# Shaping a minibinder against a rhodanese-like domain

The target is a rhodanese-like domain-containing protein from Actinomycetota, possibly a single domain of it. Its binding site combines helices and loops, with acidic side chains beside a largely nonpolar surface.

Target sequence: MTDWEHPADAATAAGYFSARLACETDCADVAVARADPDLGGRLVVIDARSADAYAAGHLPGAVRLPEPTVESLAAFGDDALLVTYCWGPHCNGATKLASRIAALGFGVREMLGGVWGWQQEGFELETQS

Starting binder, 63 residues: VPPLLDPDEDWSDDERRAFRRYPAWALGRIADKLEALGEDDPEARAALEARMRRWRRLWFLLR

On the target, Pro89, His90, Leu112, Gly113 and Trp116 offer packing surfaces, while Asp26, Asp29 and Glu121 supply negative charge. The binder faces them with an N-terminal loop and two helices. All structures and binding effects described here are computed, not measured.

Each variant carries mutations in the binder and is compared with the template, the best design so far, which is initially the starting binder.

## Around the target's Trp116

With W11H and R51E, predicted binding weakens sharply. In the template, loop residue Trp11 rests against the target's Trp116, and Arg51 in helix 2 forms a salt bridge with the target's Glu121. The variant cannot be placed reliably, but a glutamate facing another glutamate suggests repulsion.

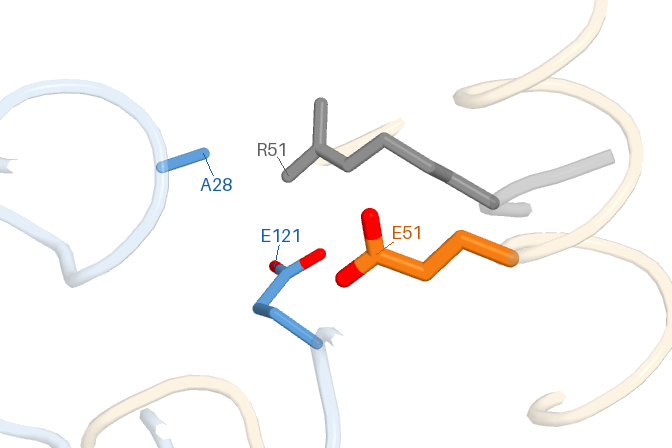
R51E overlaid on the template's pose, with the old side chain gray, the new one orange, and target Ala28 and Glu121 blue. Here and below, any dashes link polar atoms that lie close in one sampled model; the description keeps to bonds found in a majority of the models.

If Y22I, R29K and L58Y are applied, binding is expected to fall steeply. The template's Tyr22, in helix 1, lies against target Pro89, Leu112, Gly113 and Trp116 and hydrogen-bonds to the backbone of target Cys27. Isoleucine lacks both ring and hydroxyl, although three mutations and no dependable structure leave the cause open.

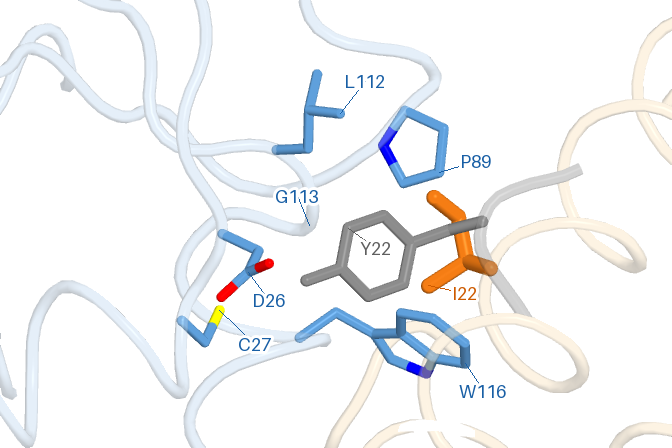
Y22I among target Cys27, Pro89, Leu112 and Trp116.

The change to P2V and W55F makes the modelled hold much looser. Binder Pro2 only grazes target Gln119, whereas Trp55 in helix 2 covers target Trp116, Gln120 and Glu121 and hydrogen-bonds to that glutamate. The variant's placement is uncertain, but phenylalanine's smaller ring and missing NH may matter.

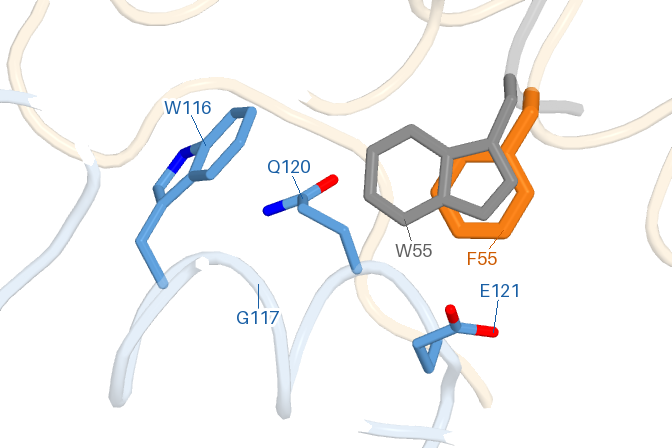
W55F beside target Trp116, Gln120 and Glu121.

The set F19A, R51F and L58F is predicted to underperform the template badly. Binder Phe19 in helix 1 normally touches target Pro89, His90 and Trp116. Alanine would leave a gap there, and phenylalanine cannot replace the charge of binder Arg51. Either loss could explain why no clear binding arrangement emerges.

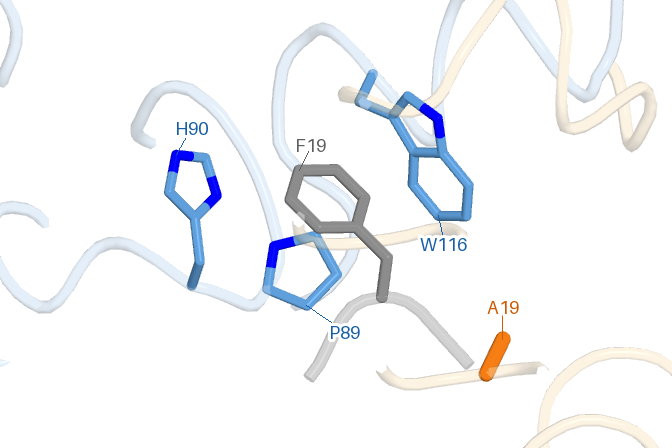
F19A overlaid on the template's pose, near target Pro89, His90 and Trp116.

With P2D, P23D and L58F, computed binding drops greatly. The template's Pro23 in helix 1 sits against target Trp116, so aspartate could bring a poorly solvated charge to that ring. There is no reliable structure to support this inference.

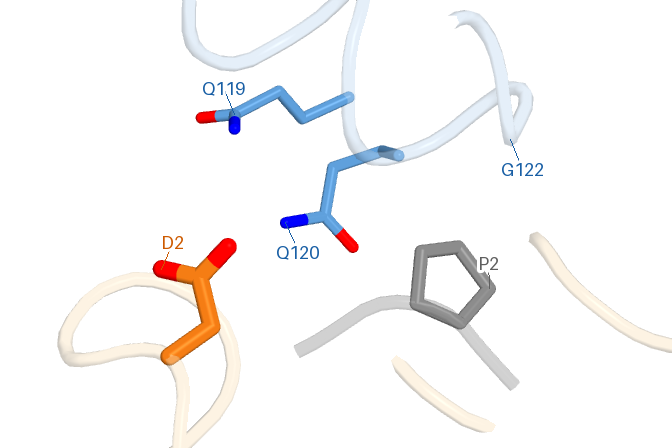
P2D overlaid on the template's pose, near target Gln119 and Gln120.

If Y22P and P23F are introduced, predicted binding declines severely. Both original residues touch target Trp116, and the variant finds no convincing fit. Moving the proline may distort helix 1 while displacing the aromatic ring from its packing site.

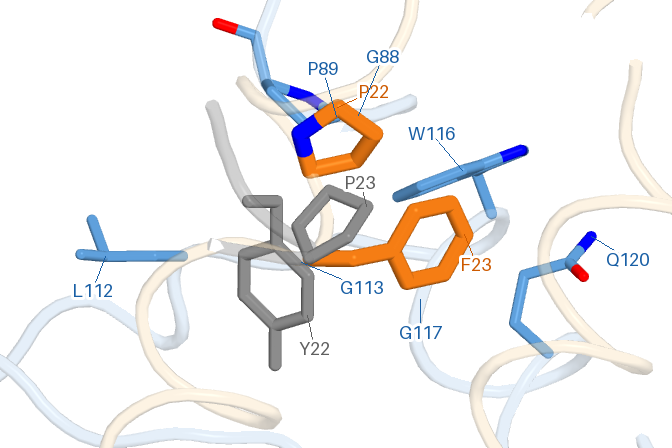
Y22P and P23F overlaid on the template's pose, near target Pro89, Leu112 and Trp116.

The mutations L5I and Y22N give a far looser predicted grip. Binder Leu5 only skims target Trp116, Gln119 and Gln120. Although the new contacts are unresolved, the likelier problem is that a short, polar asparagine cannot cover the surface that tyrosine does.

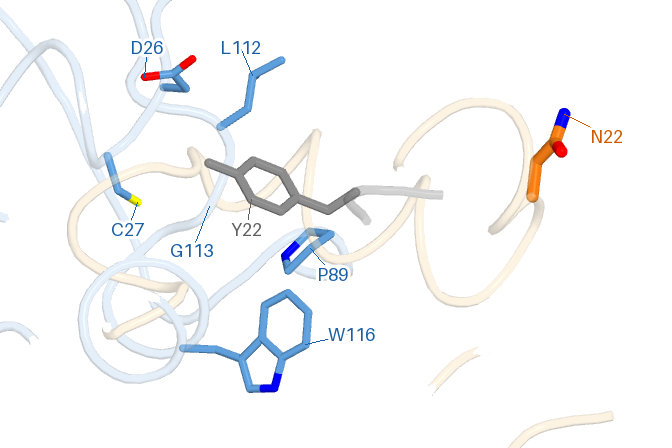
Y22N overlaid on the template's pose, near target Cys27, Leu112 and Trp116.

## The target's His90 loop, acidic patch and the surface between

The pair A18L and R29E falls far behind the template in predicted binding. In the template's helix 1, Ala18 touches target His90, and Arg29 forms salt bridges with target Asp26 and Asp29. Reversing that charge plausibly repels the acidic patch, though the variant has no trustworthy pose.

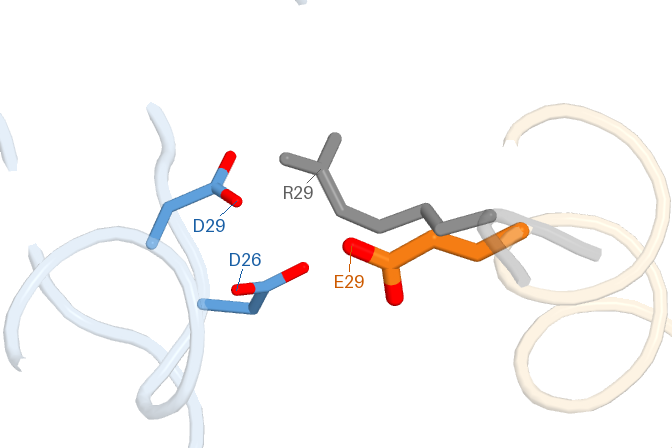
R29E overlaid on the template's pose, facing target Asp26 and Asp29.

With L4V, Y22L and P23L, modelled binding is much weaker. All three original residues contact target Trp116. Their replacements are hydrophobic, yet no well-defined complex results, suggesting that shape matters as well as nonpolar character.

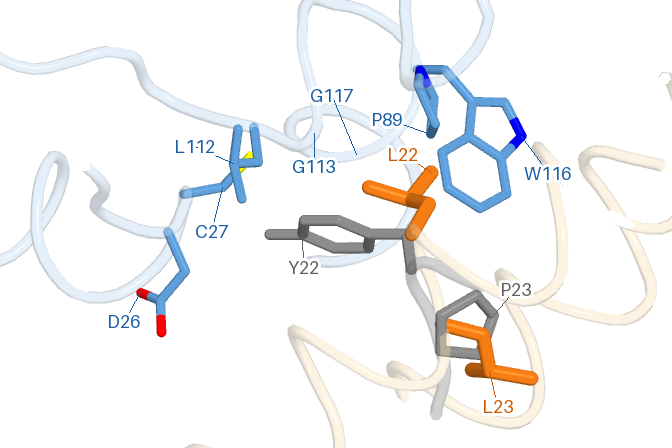
Y22L and P23L overlaid on the template's pose, near target Pro89, Leu112 and Trp116.

If A18R and F19Y are applied, binding is expected to stay about flat. Binder Arg18 still touches target His90. Binder Tyr19 preserves the packing against target Pro89, His90 and Trp116 and adds a hydrogen bond to the histidine. The cost of desolvating polar groups may offset that bond. Neither mutation is kept.

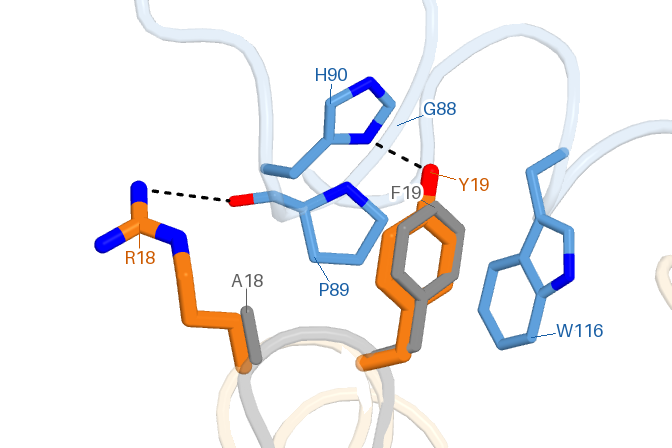
F19Y and A18R beside target Pro89, His90 and Trp116.

The change to P2Q and R29H greatly loosens the computed hold. The variant cannot be positioned with confidence. Histidine is shorter than arginine and mostly neutral, so it probably fails to maintain the salt bridges to target Asp26 and Asp29.

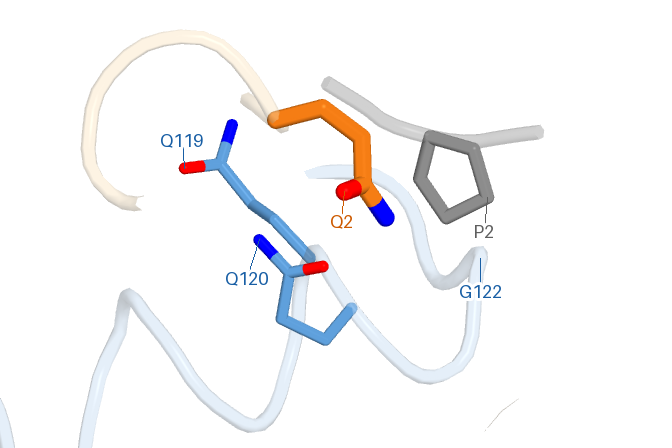
P2Q overlaid on the template's pose, near target Gln119 and Gln120.

The combination L5M and Y22G is predicted to trail the template by a wide margin. No credible pose is available, but glycine removes the ring that meets target Leu112 and Trp116 and may also destabilize helix 1.

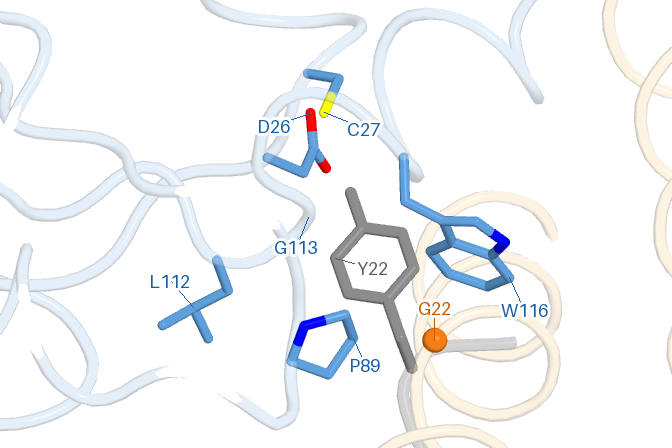
Y22G overlaid on the template's pose, near target Pro89, Leu112 and Trp116.

With Y22R and L58Y, predicted binding deteriorates sharply. Arginine would bring charge into the largely nonpolar site of binder Tyr22. In helix 2, tyrosine might crowd target Trp116 and Gln120, against which binder Leu58 fits. The variant's geometry is too uncertain to separate these explanations.

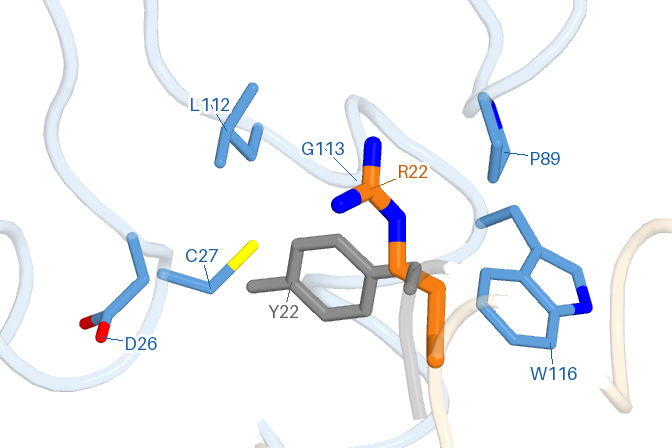
Y22R among target Pro89, Leu112, Gly113 and Trp116.

If L5V, F19Y and R29K are made, computed binding goes down steeply, and the pose becomes unreliable. Binder Tyr19 is tolerated alongside A18R, which casts suspicion on the other mutations. Lysine keeps the charge but may bridge target Asp26 and Asp29 less well than arginine's broad guanidinium group. The starting binder remains the template.

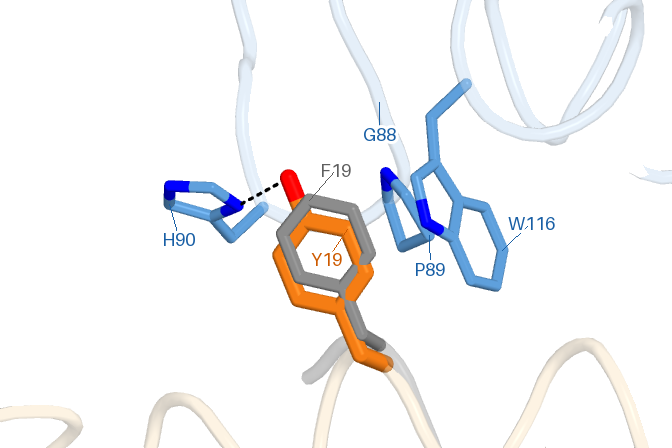
F19Y beside target Pro89, His90 and Trp116.

## The flanks of the binder's helices

The mutations P3L and L58I tighten the predicted hold. Binder Ile58 touches target Trp116 and Gln120 as leucine does, and loop position 3 has no lasting contact before or after. Binder Arg54 gains a hydrogen bond to the backbone of target Gln120, perhaps through a small adjustment of helix 2. Neither mutation can be credited alone, and both enter the template.

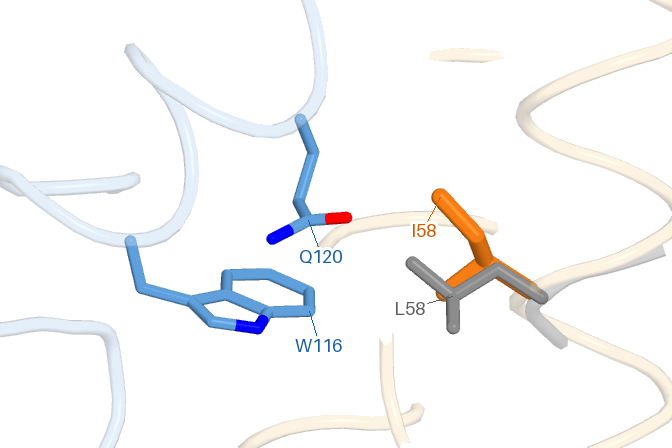
L58I beside target Trp116 and Gln120.

The pair A26L and E39D outperforms this new template in predicted binding. Leu26 in helix 1 reaches target Asp26, which alanine does not steadily touch, while binder loop position 39 remains without a stable contact. Binder Lys33 gains a salt bridge to target Asp26, and binder Leu4 now meets target Gln119. The hydrogen bond from binder Tyr22 moves from the backbone of target Cys27 to that of Leu112. Meanwhile, binder Pro23 loses its packing and binder Arg54 its hydrogen bond. The larger leucine may help reseat the helix, and both mutations are carried forward.

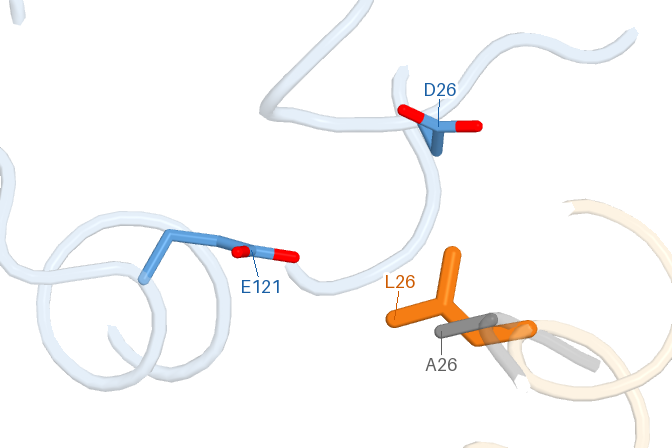
A26L near target Asp26 and Glu121.

With E15D, W25I and R29H, modelled binding weakens greatly. Binder Asp15 retains glutamate's contact with target His90. However, where binder Trp25 lies against target Asp26 and Leu112, isoleucine merely brushes target Arg20. Binder His29 loses arginine's salt bridges and scarcely reaches target Asp26, whose bridge to binder Lys33 also disappears. Helix 1 appears to lose both packing and charge pairing, and the template is unchanged.

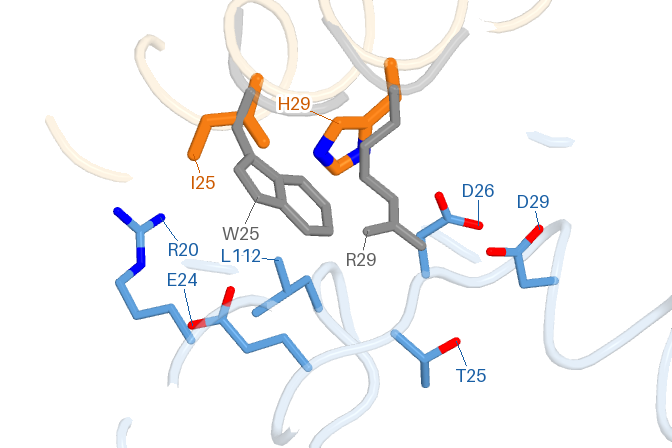
W25I and R29H near target Arg20, Asp26, Asp29 and Leu112.

If A18V, P23A and L37V are applied, binding is expected to rise. Binder Val18 touches target Pro89 and His90, where the template's alanine reaches only the proline. Binder positions 23 and 37 make no persistent contact in either design. In the binder's loop, Leu3 gains a backbone hydrogen bond to target Gln120, while Leu4 leaves target Gln119. Fuller packing by Val18 is a plausible contributor, though it is not tested alone. All three mutations join the template.

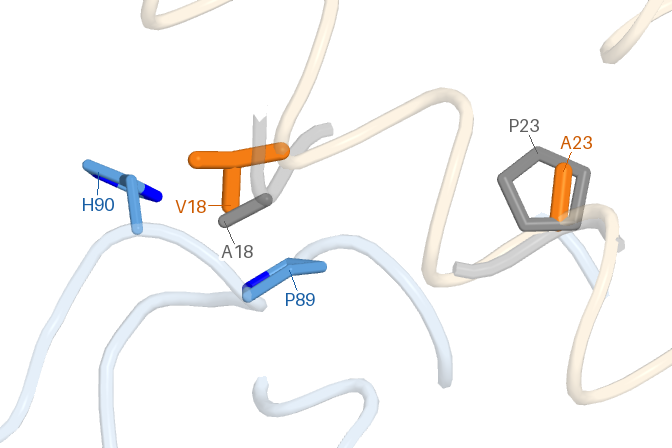
A18V and P23A with target Pro89 and His90.

The change to Y22M and R54H leaves the predicted grip far looser. In this template, Arg54 forms a salt bridge with target Glu121, which histidine is unlikely to preserve. Flexible methionine may also replace the flat ring of binder Tyr22 poorly. With no dependable pose, both remain inferences, and neither mutation is retained.

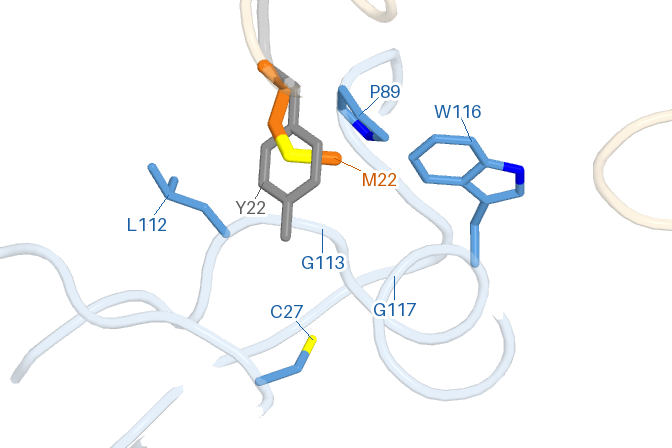
Y22M among target Pro89, Leu112, Gly113 and Trp116.

## The interface as a whole

The best design carries P3L, A18V, P23A, A26L, L37V, E39D and L58I. It is predicted to bind far better than the starting binder, and its interface is modelled with confidence.

Final sequence: VPLLLDPDEDWSDDERRVFRRYAAWLLGRIADKLEAVGDDDPEARAALEARMRRWRRIWFLLR

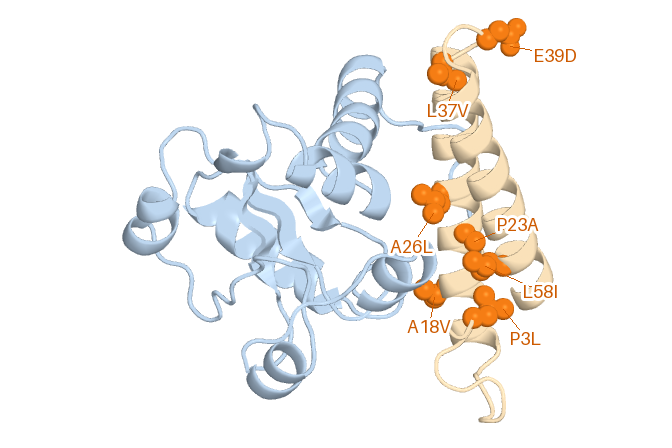
The final complex, with the target pale blue, the binder pale orange, and side chains that differ from the start as orange spheres.

The predictions favor an aromatic core of binder Phe19, Tyr22 and Trp55 around target Trp116, with binder Trp25 against target Asp26 and Leu112. Tyrosine can also fit at position 19. Every variant lacking Tyr22 fares much worse, although each carries other mutations and none tests another aromatic residue there.

They also favor positive side chains opposite the target's acids: binder Arg29 and Lys33 for Asp26 and Asp29, and binder Arg51 and Arg54 for Glu121. At the margins, moderately sized aliphatic residues such as binder Val18 and Leu26 add packing and accompany predicted gains. The changes to avoid, on this computed evidence, are shrinking the aromatic core, reversing or removing the positive charges, shortening Arg29, and placing an aromatic ring at binder position 58.